The target is an XRE family transcriptional regulator from Azospirillum argentinense, possibly a single domain of the protein. Its site is a mostly hydrophobic surface of helices and connecting loops.

Target sequence: MEEALKRQIGVAVRGARKRAGLTQEELAGRVGKSTEAVSNIERGRALPTLTTLMELARALDEPLPRLVADVPVGTPKAMKRLTLELQLRSLADQLDDRVLEVAVRQVSALADLRR

Starting minibinder, 67 residues: SKEEIEKAVIKLLEDFIKEVKEEGGIDEEELEKAAKEFLEMMKKSGNPEDYLALLLYFIAAIKAKYQ

Structure prediction before any mutation:
């Protein structure tokens, strides 16, 4: 539903802006928008374009996946799986080789349990 | 790899566009324009973590507009 999407994006942008310590005016300046445009997005009155969303993420130093994490949409099964695979890769990148080896053994054991 | 992720995202985009066109009730010219804009933004990003997030947002926006 469009209203739920606007609300979730608005909450996410506002939260990220507060974490970055910026006013709405400062954020607007960084993305080349009016303060009113930023306010409308944060209040759930307007959806940002793809371009504006990317600019907001960069201006806020906020990973784009976090900004859209709570988007209320029925995600196709293939997209959901790809999301999980990327999350797993990100977790693996955070691990040193020794810990990663343990993680691989754990995942292998889980895969075996299905049989 | 970045190229494998990009390819997968493009495939998902194409599948979604096909599904929306089959359901009908949407301006196909507007849909194709939006899809082209998505691809341009993905290329400009260059960050594979952004590709899937952009696609998720794009799908959500299209569904919200037409459903």
């Amino acid at each position: 539903m469009e209203e739920a999407l606007k609300r979730q994006i608005g909450v996410a942008v506002r939260g990220a802006r507060k974490r970055a310590g910026l006013t709405q005016e400062e954020l607007a300046g960084r993305v080349g928008k009016s303060t009113e445009a930023v306010s409308n997005i944060e209040r759930g009155r307007a959806l940002p374009t793809l371009t504006t969303l990317m600019e907001l993420a960069r201006a806020l130093d906020e990973p784009l996946p976090r900004l859209v994490a709570d988007v209320p949409v029925g995600t196709p099964k293939a997209m959901k799986r790809l999301t999980l695979e990327l999350q797993l890769r990100s977790l693996a990148d955070q691990l040193d080789d020794r810990v990663l080896e343990v993680a691989v053994r754990q995942v292998s054991a889980l895969a075996d349990l299905r049989r | 790899s970045k190229e494998e992720i990009e390819k997968a995202v493009i495939k998902l985009l194409e599948d979604f566009i096909k599904e929306v066109k089959e359901e009908g009730g949407i301006d196909e010219e507007e849909l194709e324009k939006a899809a082209k804009e998505f691809l341009e933004m993905m290329k400009k990003s260059g960050n594979p973590e952004d590709y899937l997030a952009l696609l998720l947002y794009f799908i959500a926006a299209i569904k919200a507009k037409y459903q």

The binder's third helix supplies most of the starting interface, with Tyr57 set among target Ile9, Leu47, Leu50, Leu53 and Val68. All structures and outcomes here are computed predictions, judged at the interface, and none is measured. Each candidate mutates the reference, the best design so far, and is compared with it.

S1R/E49G/D50E is predicted to bind about as well as the starting design, which remains the reference. Binder Glu50 keeps the contact with target Leu64 and adds a salt bridge to Arg58, while positions 1 and 49 still only graze the target. Binder Ile5 loses target Leu86, which may offset the gain.

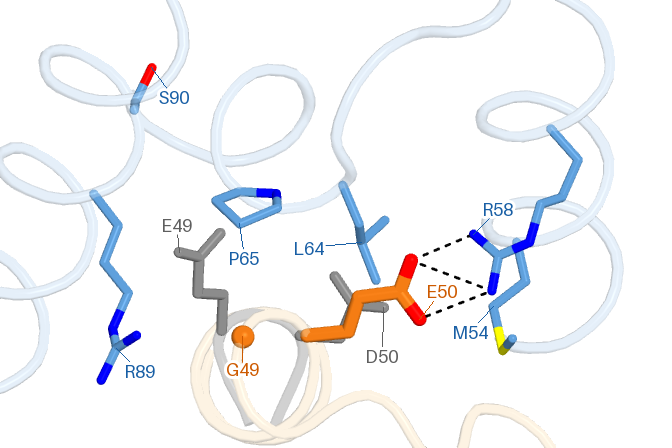
D50E and E49G near target Arg58, Leu64 and Pro65, with old side chains gray, new ones orange and target residues blue. These views use one predicted model apiece and draw its polar contacts as dashes; the text counts only contacts that most of the models share.

I5W/M41F/A64K is far less likely to bind, by the model. The original residues touch target Leu86, the Leu50/Thr51/Met54 patch and Glu2, respectively. The candidate cannot be placed reliably, so crowding by the larger side chains is only a guess, and the mutations are dropped.

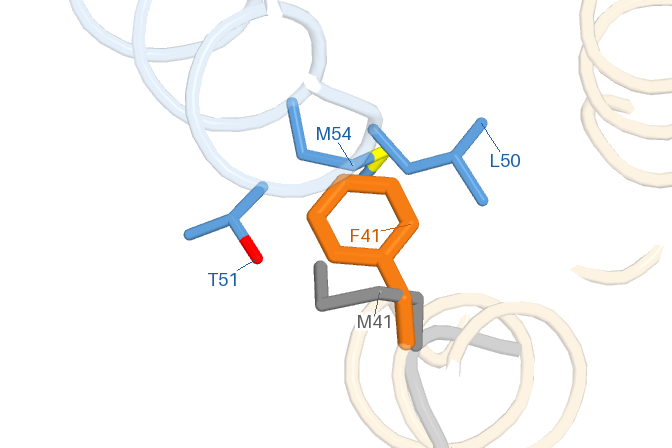
M41F laid onto the earlier design's pose, beside target Leu50, Thr51 and Met54.

L54M outperforms the reference in silico and replaces it. In helix 3, the old leucine touches target Met54 and Leu64, whereas the methionine touches target Leu50 and Met54. Its longer, flexible chain probably fits this greasy patch better, even though binder Met41 loses contact with target Met54.

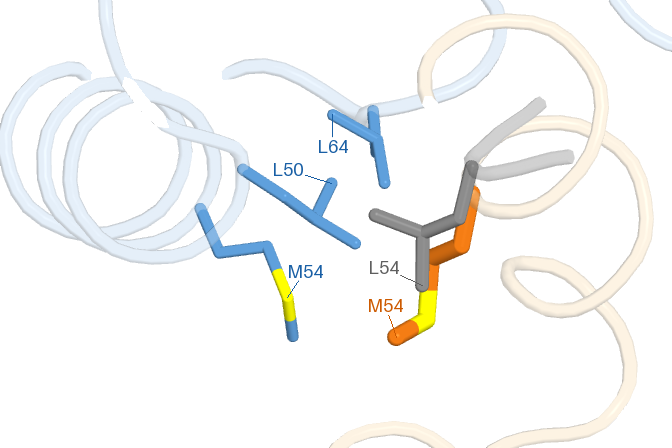
L54M with target Leu50, Met54 and Leu64.

L56K is predicted to strengthen binding and is carried forward. Binder Leu56 touches only target Met79. The lysine keeps that contact, lies along Val68, Val71 and Val73, and hydrogen-bonds to the backbone of Val68 and Ala69. A hydrocarbon stem ending in an amine seems well matched to a hydrophobic loop with available carbonyls.

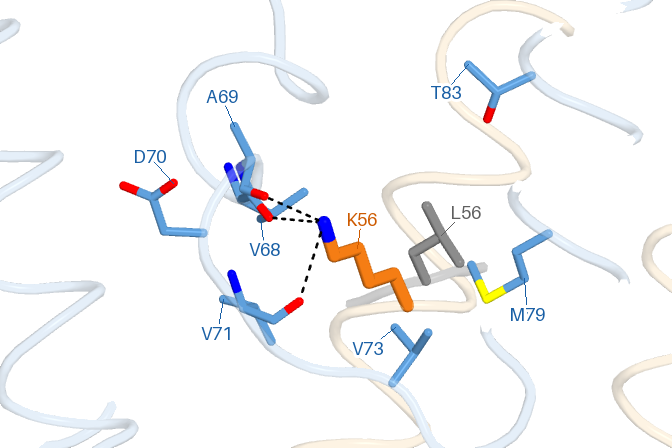
L56K among target Val68, Ala69, Val71, Val73 and Met79.

I10L/K33A/M41E/K63R is expected to be a stronger binder and becomes the reference. Where binder Met41 touches only target Leu50, Glu41 also reaches Met54 and Thr51, hydrogen-bonding to the latter. Binder Glu37 now meets Leu50 and bonds to Thr51's side chain and backbone. Positions 10, 33 and 63 make no lasting contact, so the polar network on helix 2 is the likeliest cause, though no mutation is isolated.

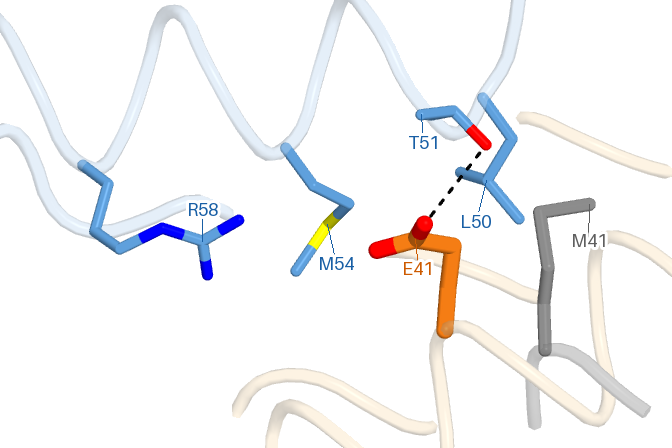
M41E beside target Leu50, Thr51, Met54 and Arg58.

D50T underperforms in silico and is set aside. Binder Asp50 touches target Met54 and Leu64, but threonine keeps only Leu64. The lost contact may matter more than a new one between binder Ala60 and target Val73.

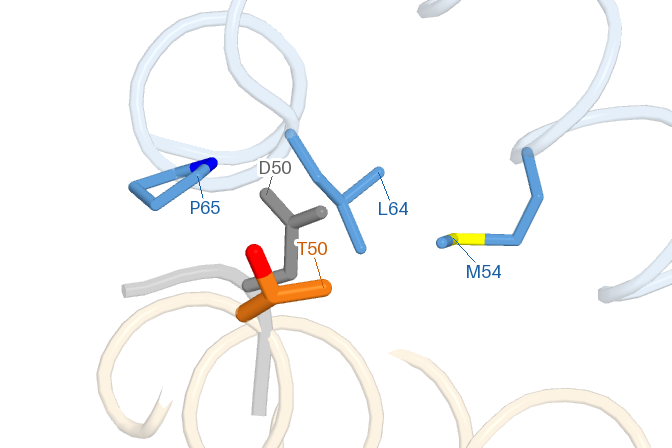
D50T near target Met54, Leu64 and Pro65.

With I5V, predicted binding is essentially unchanged, and the reference stands. Both side chains rest against target Leu86 from helix 1, so isoleucine's extra carbon appears dispensable.

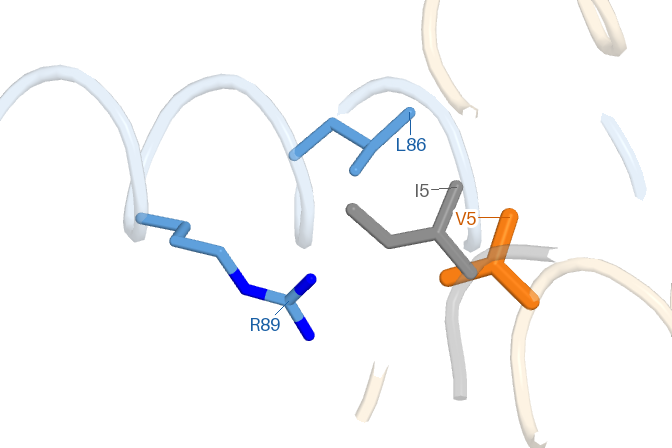
I5V beside target Leu86 and Arg89.

L52T/M54L/I59W is predicted to bind worse and is not kept. Binder Leu52 nestles against target Met79, Leu82 and Leu86, while the smaller, polar threonine only brushes Met79 and Leu86. Position 54 gives up target Leu50, undoing an earlier gain. Binder Trp59 spreads over target Thr75, Pro76 and Met79, but apparently cannot compensate.

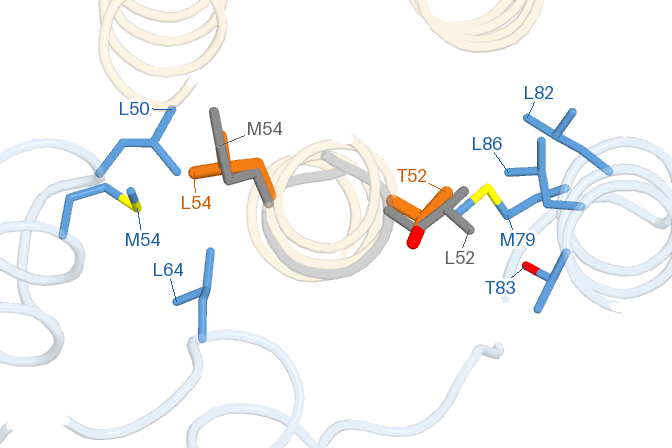
L52T and M54L with target Leu50, Met54, Leu64, Met79, Leu82 and Leu86.

I59V performs on a par with the reference in silico and is not adopted. Binder Ile59 only skims target Met79, and valine instead meets Gly74 and Thr75. Neither contact seems decisive.

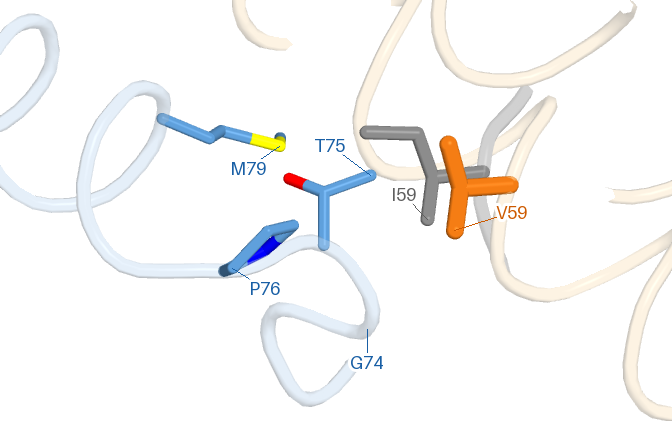
I59V near target Gly74, Thr75, Pro76 and Met79.

E4R/F38L/L52H/A53L is about as likely to bind as the reference, by the model, so nothing is retained. Binder position 4 stays off the target, and position 38 keeps target Leu50. Binder His52 holds target Leu86 but trades Met79 and Leu82 for Thr83, while binder Leu53 adds target Val68 to Leu64 and Pro65. That gain may be balanced by binder Lys56 losing its bond to target Ala69 and binder Glu49 approaching the like-charged target Asp93.

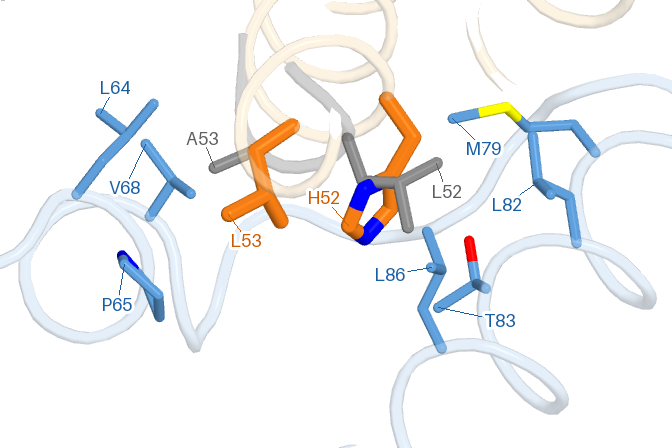
L52H and A53L among target Leu64, Pro65, Val68, Met79, Thr83 and Leu86.

L55V is predicted to weaken binding and is discarded. Both residues touch target Met79, so the contacts do not explain the difference. Valine's shorter reach or lower helix propensity could be responsible.

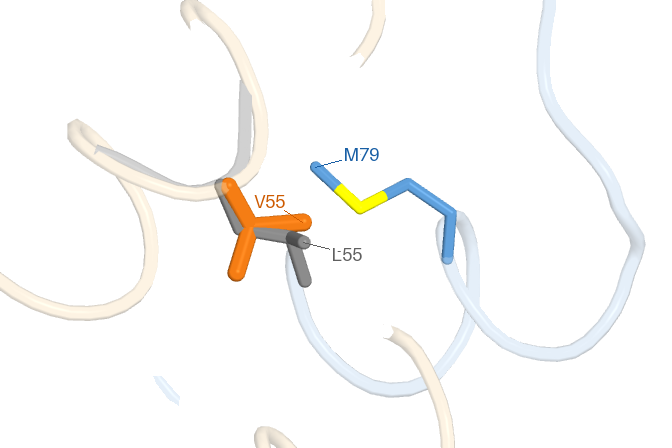
L55V beside target Met79.

A53M/I59N/A60L underperforms by a wide margin in silico and is dropped. Binder Met53 adds target Val68, binder Leu60 adds Val71, and binder Asn59 stays peripheral. Meanwhile binder Tyr57 loses Val68 and Lys56 loses its bond to Ala69. Enlarging both alanines may displace these neighbors, although the polar Asn59 could also contribute.

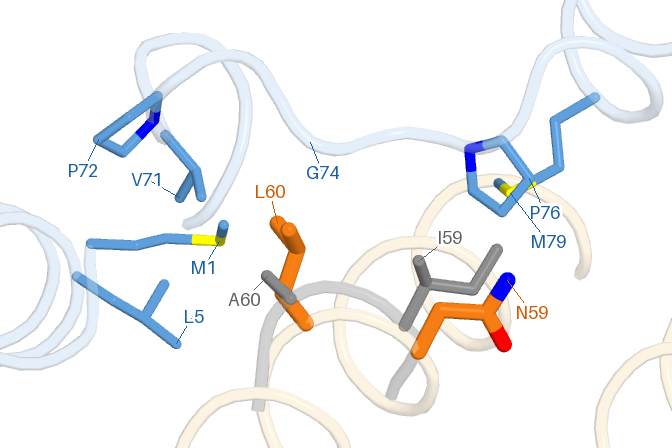
A60L and I59N near target Leu5, Val71, Pro76 and Met79.

F38L/D50E/Y57L is expected to be a much weaker binder and is not carried forward. Binder Leu57 keeps only target Leu53 and Val68, giving up Ile9, Leu47, Leu50 and the tyrosine's hydrogen bond to the Pro48 backbone. Binder Glu50 makes only glancing contacts, and Leu38 still meets target Leu50. Since F38L and D50E each appear in a neutral candidate, the underfilled pocket at position 57 is the main suspect.

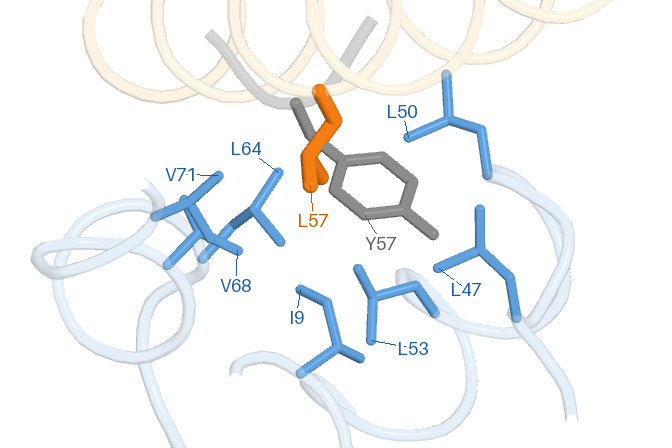
Y57L among target Ile9, Leu47, Leu50, Leu53 and Val68.

A8W/K56M/A60M/A64I is less likely to bind, by the model, and the reference holds. Binder Met56 retains only target Met79 and has no amine to bond with the backbone of Val68 and Ala69, a plausible source of the decline. Binder Trp8 loses the alanine's contact with target Leu82. Binder Met60 adds target Val71 and Val73, and Ile64 swaps target Met1 for Leu5, evidently without making up the difference.

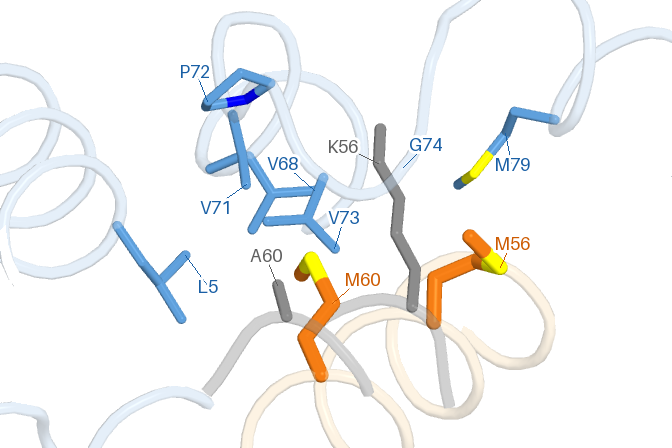
K56M and A60M with target Leu5, Val68, Val71, Val73 and Met79.

E4K/I5D/D50T is predicted to bind better and becomes the reference. Binder Asp5 exchanges isoleucine's contact with target Leu86 for a salt bridge to Arg89, and binder Pro48 now covers Leu86. Binder Lys4 stays clear of the target, while Thr50 again keeps Leu64 and loses Met54. Because D50T alone underperforms, the gain probably comes from the helix 1 mutations, most plausibly through the salt bridge.

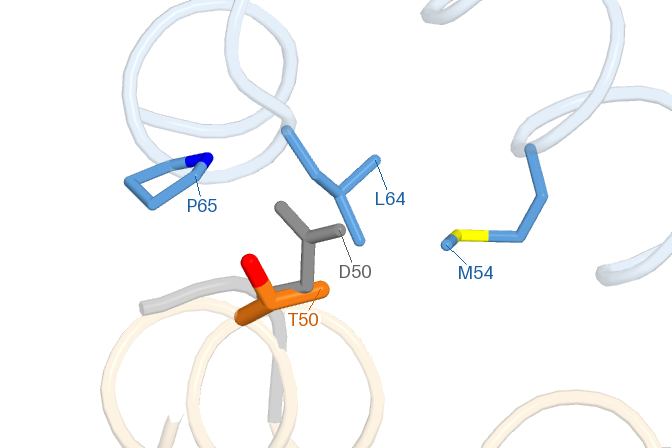
D50T with target Met54, Leu64 and Pro65.

A8Y/Y57F/I59Y/A64Y underperforms the reference in silico and is left behind. Binder Phe57 keeps most of the pocket but loses target Val68 and, lacking a hydroxyl, the bond to Pro48. Binder Tyr8 bonds to the backbone of target Ala78, Tyr59 adds Met79, and Tyr64 adds Met1. These peripheral gains seem not to repay the central loss, though Y57F is never tested alone.

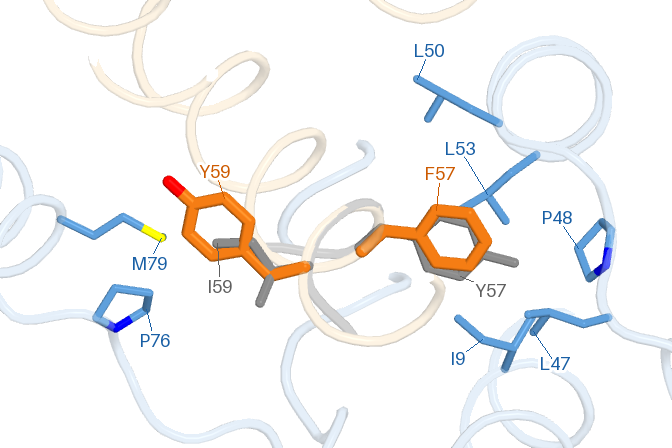
Y57F and I59Y with target Ile9, Leu47, Pro48, Leu50, Pro76 and Met79.

The best design overall carries E4K/I5D/I10L/K33A/M41E/D50T/L54M/L56K/K63R. It is predicted to bind far better than the starting design, and its interface is modelled with confidence.

Final sequence: SKEKDEKAVLKLLEDFIKEVKEEGGIDEEELEAAAKEFLEEMKKSGNPETYLAMLKYFIAAIRAKYQ

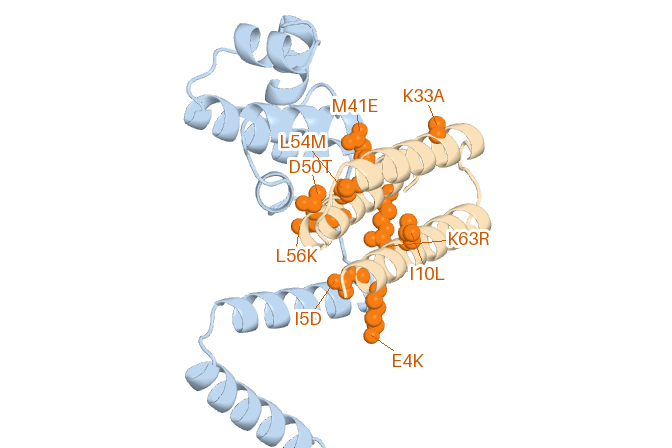
The final complex, with the target pale blue, the binder pale orange and side chains that differ from the start as orange spheres.

Against this target, the predictions favor a hydrophobic helix 3 anchored by hydrogen bonds to the target backbone. Binder position 57 suits tyrosine, which fills the pocket and reaches target Pro48, and position 56 suits lysine, which lies across the valine-rich loop and bonds to Val68 and Ala69. Methionine at binder position 54 and leucines at 52 and 55 cover the hydrophobic surface from target Leu50 and Met54 to Met79 and Leu86. At the edges, the favored designs use acidic side chains, with binder Glu37 and Glu41 at target Thr51 and binder Asp5 at target Arg89.

The predictions argue against removing the polar tips of binder residues 56 and 57, shortening Leu55, or making D50T on its own. Candidates that enlarge binder Ala60 or Ala64 also fare worse, though always alongside other mutations, and extra bulk at the rim does not appear to replace contacts lost at the center.